# Reshaping a minibinder for a Vibrio DUF402 protein

A histidine, the last of three clustered along one strand, lay at the middle of the binding site on this target, a DUF402 domain-containing protein from Vibrio. A 72-residue minibinder paired its third strand with that strand and rested its first helix against the histidine. All structures and outcomes here were computed, not measured.

Target sequence: MEINKPERKRERWDTHSFYRTTHHLHLTVSGVGGNMIDVLLVECENGKWFIEDSIGDLLDERVFQPLSKDFIEPKFYDDLNIAEKTACEVAAEHLKVSFHDIYPYFEEE

Starting binder: GIKIPRKDLEILKEKLEKLLKYIEKQVDVVEMDMTFEAVDRKKSNIYIVTINVIDKDGYKNKFILKLIVLKN

Predicted structure:
């Protein structure tokens, strides 16, 4: 499908170019004490998403570390709903808060 | 009528500033449209900024900032 896609040299840290990313959602979750989780939800050309920690201090297998010394390919999620839910799960665990209090598409009834 | 707590507003301004700088580094912006939504939930406030840009080549780009702030 991608007729005009140029030849690409895959470099370890050049993940956005390699997967031809299309959309970015900057997600920040701030806990009661002011601790924050900042992640980037990234859509690739094929419609898959990954979760990125560009700061490098969020150690979690569900989150891609783009500048990690030992490159580990991103874990891909099928759509934004799954990626965002996963990112909120990661944030809830690391901030030690309830997932139900932060996930924006969740009814509190 | 949207009331935004001062704490939340300070975080939102900081993250929005960083996002705008990021966009300027990635895209030669010719037109920019920004929309804002605030959701007051029982245990959290949710703020969503959607930024639509048109670059010098006419391509459309969308950037989203979502800030979730837990209430006490």
């Amino acid at each position: 499908m991608e007729i005009n896609k140029p030849e690409r040299k895959r470099e370890r840290w050049d993940t956005h170019s390699f997967y031809r990313t299309t959309h970015h959602l900057h997600l920040t979750v701030s806990g009661v004490g002011g601790n924050m989780i900042d992640v980037l939800l990234v859509e690739c050309e094929n419609g898959k998403w990954f979760i990125e920690d560009s700061i490098g201090d969020l150690l979690d297998e569900r989150v891609f570390q783009p500048l990690s010394k030992d490159f580990i390919e991103p874990k891909f999620y099928d759509d934004l709903n799954i990626a965002e839910k996963t990112a909120c799960e990661v944030a809830a665990e690391h901030l030690k808060v309830s997932f139900h209090d932060i996930y924006p598409y969740f009814e509190e009834e | 009528g949207i009331k935004i707590p001062r704490k939340d507003l300070e975080i939102l301004k900081e993250k929005l500033e960083k996002l705008l700088k990021y966009i300027e580094k990635q895209v030669d912006v010719v037109e920019m449209d920004m929309t804002f939504e605030a959701v007051d939930r029982k245990k959290s406030n949710i703020y969503i900024v959607t930024i639509n840009v048109i670059d010098k080549d006419g391509y459309k780009n969308k950037f989203i900032l979502k800030l979730i702030v837990l209430k006490n």

Each trial modified the working design, meaning the best binder up to that point, and was compared with it.

## Trial 1: Ile11→Arg and Lys15→Phe

Basically, Ile11→Arg with Lys15→Phe pushed predicted binding downward. In the binder's helix, position 11 still touched target Met36. Phe15 lay against target Thr28 and Met36 but could not keep lysine's salt bridge to Asp38, a plausible reason for the decline.

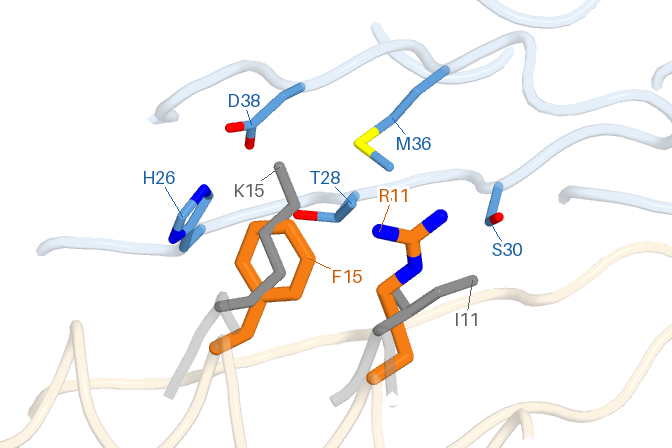
Lys15→Phe and Ile11→Arg near target Thr28, Met36 and Asp38, with old side chains gray, new ones orange and target residues blue. Here and below, any dashes link polar atoms that lie close in one sampled model; the description keeps to bonds found in a majority of the models.

## Trial 2: Ile64→Leu and Ile68→Val

Under Ile64→Leu and Ile68→Val, modelled binding was worse. Both third-strand positions kept their backbone hydrogen bonds, and Leu64 still met target Leu25. The shorter Val68 retained target Val29 but lost Leu27 and Ile102, suggesting that it underfilled this hydrophobic patch.

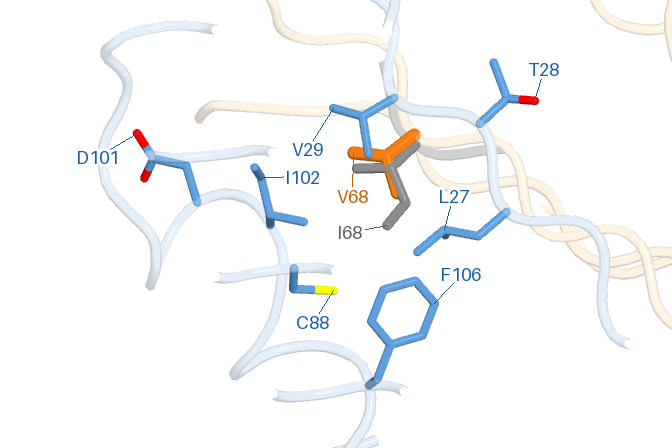
Ile68→Val among target Leu27, Val29 and Ile102.

## Trial 3: Arg41→Ser, Ile46→Asn and Lys66→Val

Our model estimated that Arg41→Ser, Ile46→Asn and Lys66→Val together diminished binding. Loop position 41 let go of target Phe106 and Glu108, and second-strand position 46 left target Pro104. Val66 stayed paired but lacked the salt bridge to target Glu84. Any of these losses could have mattered.

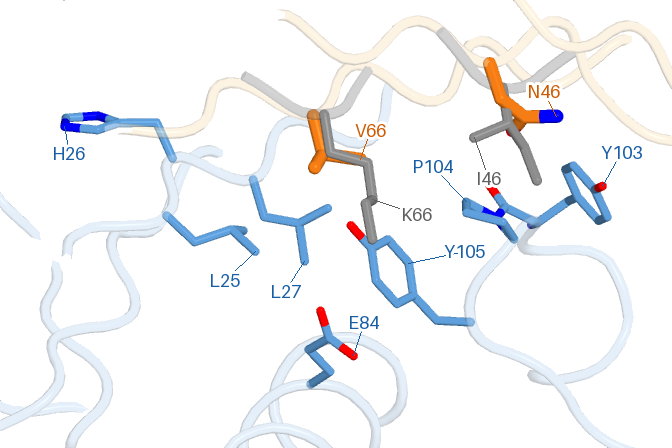
Lys66→Val and Ile46→Asn near target Glu84, Pro104 and Tyr105.

## Trial 4: Val69→Thr

Val69→Thr pushed predicted binding upward and entered the working design. Both side chains rested on target Ser30, so the contacts did not explain the gain. Threonine keeps valine's strand-favoring β-branched shape, and its hydroxyl may have suited the polar neighbor.

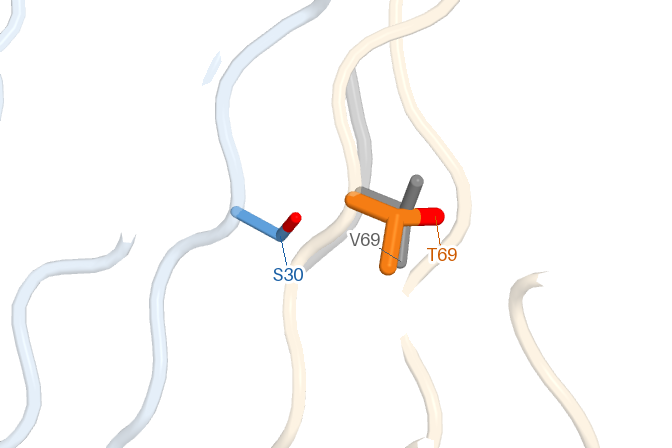
Val69→Thr beside target Ser30.

## Trial 5: Leu65→Lys and Leu70→Phe

With Leu65→Lys and Leu70→Phe, computed binding was far worse. Leu65 had only grazed target His26, whereas lysine added a hydrogen bond to target Thr28 and a salt bridge to Asp38. However, Phe70 lost the backbone hydrogen bond to target Ser30, and binder Lys15 left Thr28. The new polar contacts apparently could not compensate.

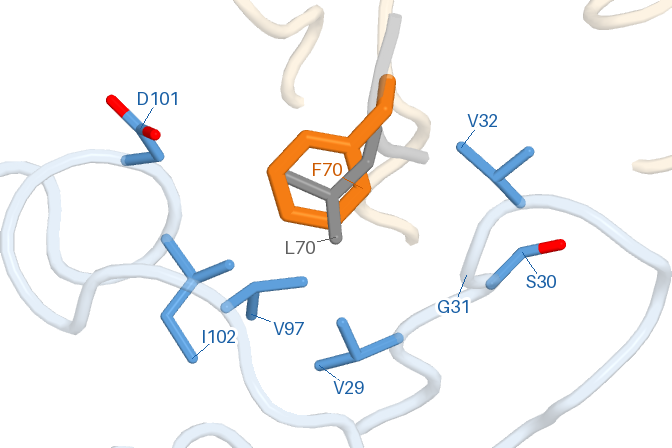
Leu70→Phe near target Ser30, Val97 and Ile102.

## Trial 6: Leu9→Phe and Leu67→Phe

Our model estimated that Leu9→Phe with Leu67→Phe sharply diminished binding. Helix position 9 had no lasting target contact either way, while Phe67 kept target Thr28 and added Ser30. The contacts left the drop unexplained, though larger rings might have strained the binder's fold.

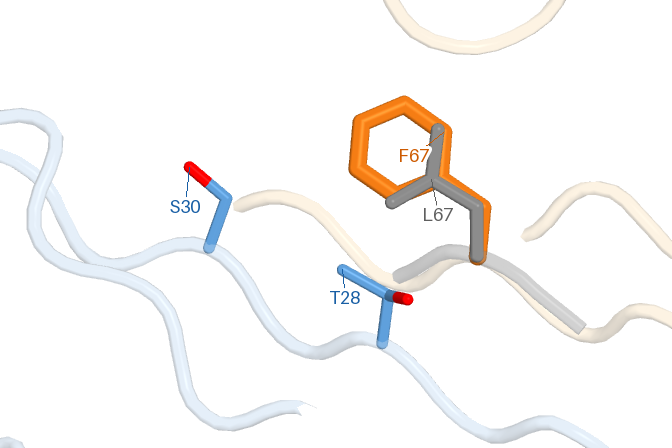
Leu67→Phe beside target Thr28 and Ser30.

## Trial 7: Leu70→Phe

On its own, Leu70→Phe drove predicted binding steeply downward. Like leucine, the ring touched target Gly31, Val97, Asp101 and Ile102, but the backbone hydrogen bond to Ser30 disappeared again. The extra bulk probably pried the strand's end away from its partner.

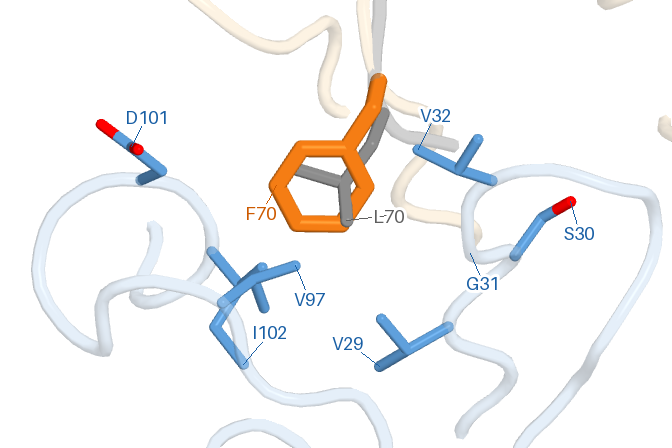
Leu70→Phe among target Ser30, Gly31, Val97 and Asp101.

## Trial 8: Leu67→Ser and Lys71→Phe

Under Leu67→Ser and Lys71→Phe, expected binding was much worse. Serine nearly lost leucine's contact with target Thr28, while loop position 71 still only brushed target Val32. Together with trial 6, this suggested that leucine's size suited position 67, although neither trial isolated it.

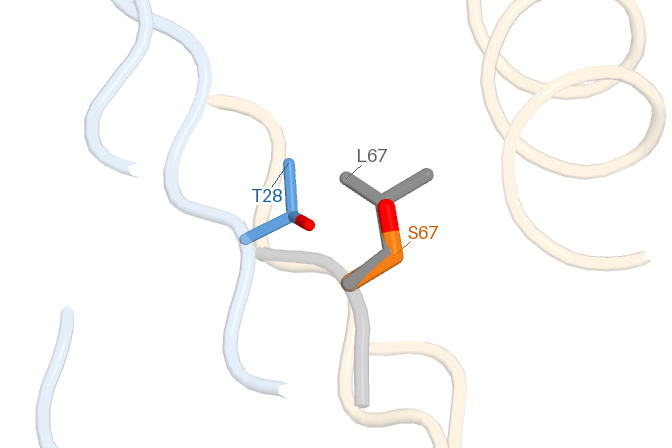
Leu67→Ser beside target Thr28.

## Trial 9: Glu17→Asp, Lys62→Arg and Ile64→Thr

Our model estimated that Glu17→Asp, Lys62→Arg and Ile64→Thr boosted binding, and all were carried forward. Arg62 stayed against target His23 and gained backbone hydrogen bonds to Thr22 and His24. Thr64 preserved isoleucine's contacts and added a hydrogen bond to His23. Helix position 17 remained outside the interface. Longer pairing and a polar partner for histidine may both have helped.

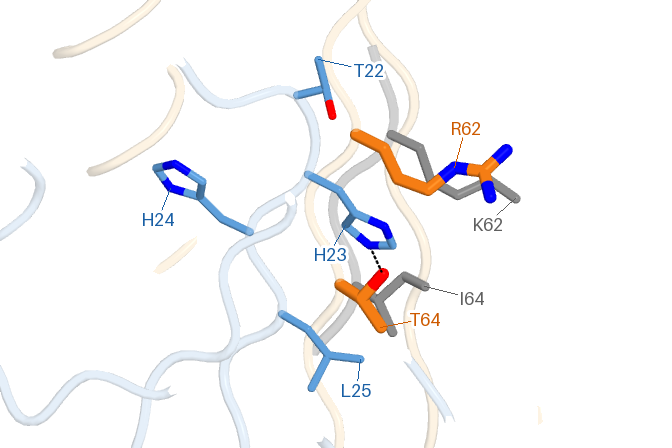
Ile64→Thr and Lys62→Arg along target Thr22, His23, His24 and Leu25.

## Trial 10: Phe63→Met, Thr64→Leu and Lys66→Arg

Together, Phe63→Met, Thr64→Leu and Lys66→Arg pushed modelled binding far downward. Met63 scarcely reached target His24, where phenylalanine had rested, and Leu64 lacked the hydrogen bond to target His23. Binder Arg62 also lost its pairing. Since Arg66 kept the salt bridge to target Glu84, loosening at the strand's beginning seemed the likelier cause.

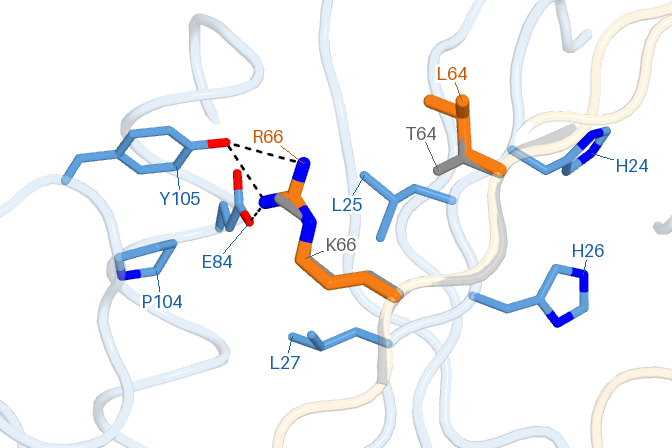
Lys66→Arg and Thr64→Leu near target His24, Leu25 and Glu84.

## Trial 11: Ile68→Ser

Under Ile68→Ser, predicted binding was worse. Backbone hydrogen bonds to target Thr28 and Ser30 survived, but the small polar side chain gave up Leu27, Val29 and Ile102. Binder Arg41 also lost hydrogen bonds to the target. This single replacement suggested that hydrophobic packing mattered even with the strands paired.

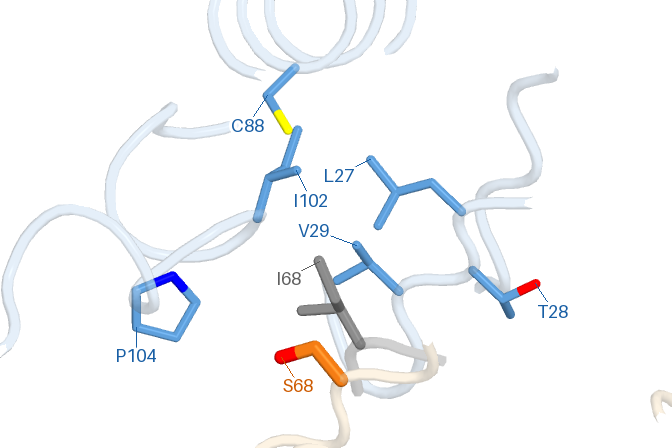
Ile68→Ser among target Leu27, Val29 and Ile102.

## Trial 12: Tyr22→Phe, Arg41→Gly and Ile68→Gln

By our model's estimate, Tyr22→Phe, Arg41→Gly and Ile68→Gln greatly diminished binding. In the binder's helix, Phe22 lacked tyrosine's hydrogen bond to target His24, and Gly41 lost those to the backbone of target His100 and Tyr103. Gln68 traded hydrophobic packing for a hydrogen bond to the backbone of target Ile102, probably a poor exchange.

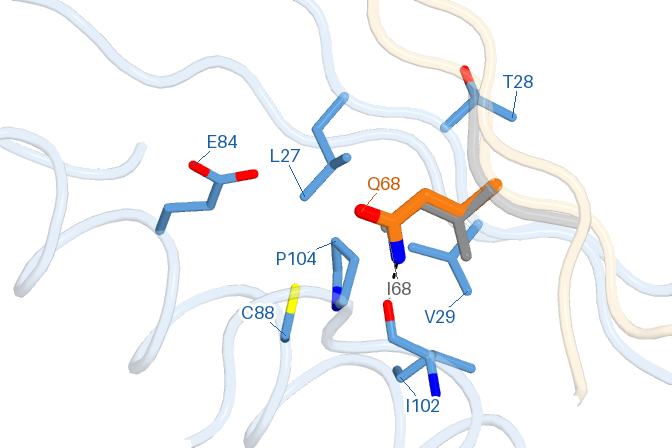
Ile68→Gln near target Leu27, Val29 and Ile102.

## Trial 13: Ser44→Gly

Basically, Ser44→Gly moved predicted binding neither way, and the working design kept serine. Its hydrogen bond from the second strand to the backbone of target Asp101 vanished. Binder Arg41 and Lys43 formed new polar contacts with Asp101, perhaps offsetting the loss.

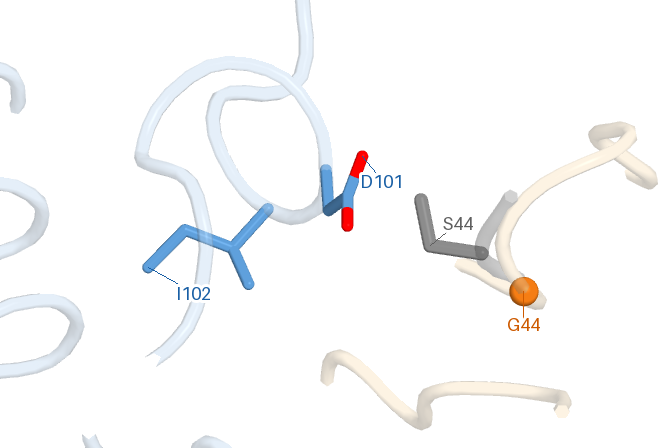
Ser44→Gly beside target Asp101 and Ile102.

## Trial 14: Lys66→Thr and Asn72→Tyr

With Lys66→Thr and Asn72→Tyr, computed binding was worse. The binder's last residue, formerly just skimming target Val32, gained a hydrogen bond to Asp101. Thr66 stayed paired but, like valine earlier, lost the salt bridge to target Glu84, again suggesting that a long, positive side chain was useful there.

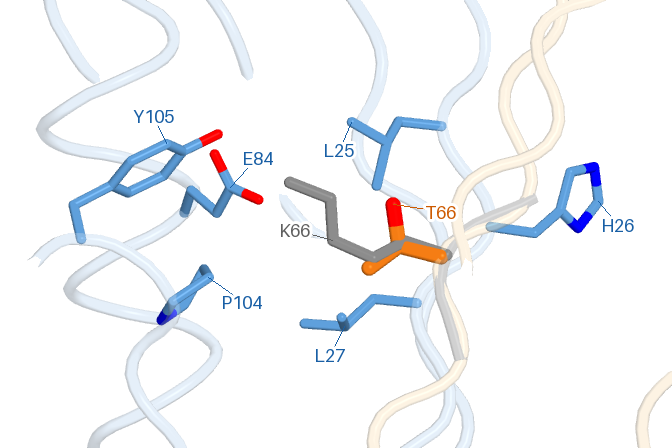
Lys66→Thr near target Leu27 and Glu84.

## Trial 15: Phe63→Arg and Ile68→Phe

Our model estimated that Phe63→Arg with Ile68→Phe weakened binding. Arg63 added a hydrogen bond to target His24, and Phe68 extended its packing to target Cys88 and Pro104. Yet binder Arg62 lost its pairing and Lys66 left target Leu27, so the local gains may have disturbed the strand's fit.

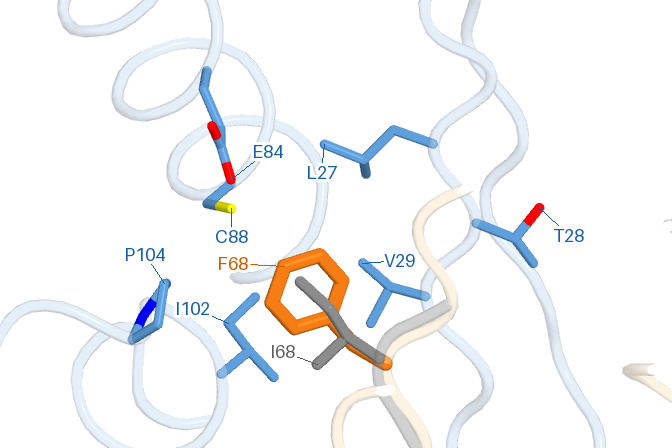
Ile68→Phe among target Leu27, Cys88, Ile102 and Pro104.

## Trial 16: Val39→Lys and Asn61→Leu

Val39→Lys with Asn61→Leu pushed predicted binding upward, and both were kept. First-strand position 39 made no persistent target contact in either form. Asn61 had hardly reached target Thr21 and Thr22, whereas leucine settled against Thr22, possibly securing the start of the third strand.

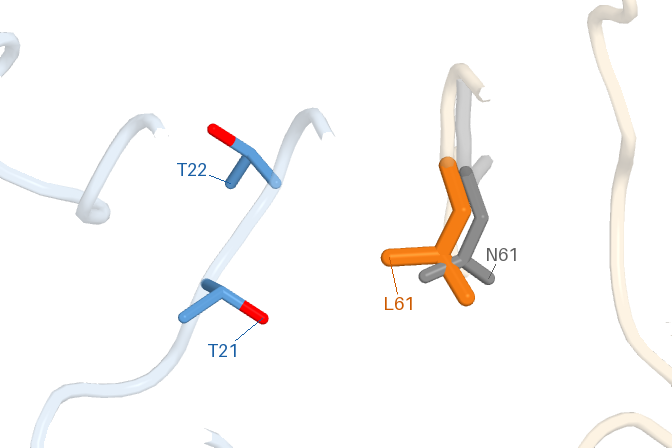
Asn61→Leu beside target Thr21 and Thr22.

## The final design

The best design overall carried Glu17→Asp, Val39→Lys, Asn61→Leu, Lys62→Arg, Ile64→Thr and Val69→Thr. Its predicted binding was far better than the starting binder's, and its interface was modelled with confidence.

Final sequence: GIKIPRKDLEILKEKLDKLLKYIEKQVDVVEMDMTFEAKDRKKSNIYIVTINVIDKDGYKLRFTLKLITLKN

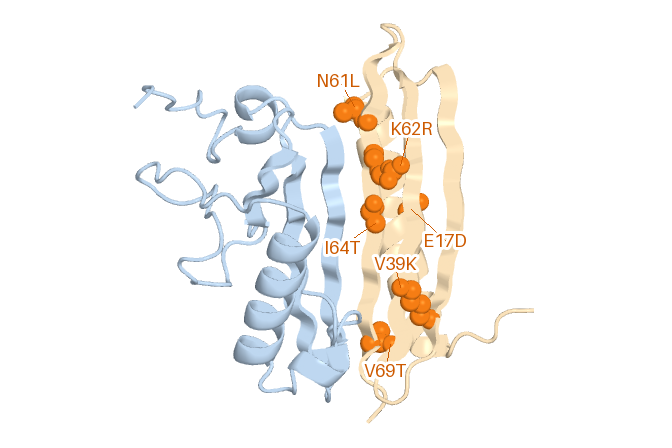
The final complex, with the target pale blue, the binder pale orange and side chains that differ from the start as orange spheres.

## What this target wants

The predictions favored a binder strand paired with the target from Thr22 to Ser30, through binder positions 62, 64, 66, 68 and 70. Near the target's histidines, they favored Leu61, Arg62, aromatic Phe63 and hydrogen-bonding Thr64. Further along, they favored Leu67 against target Thr28, and lysines at binder positions 66 and 15 facing target Glu84 and Asp38, respectively. All these preferences were inferred from combined replacements.

Single replacements gave firmer support to threonine at 69, isoleucine at 68 in the patch formed by target Leu27, Val29 and Ile102, and leucine at 70. The changes to avoid, according to the predictions, were a small or polar residue at 68, phenylalanine at 70, and extra side-chain contacts gained at the cost of backbone pairing or the salt bridges to Glu84 and Asp38.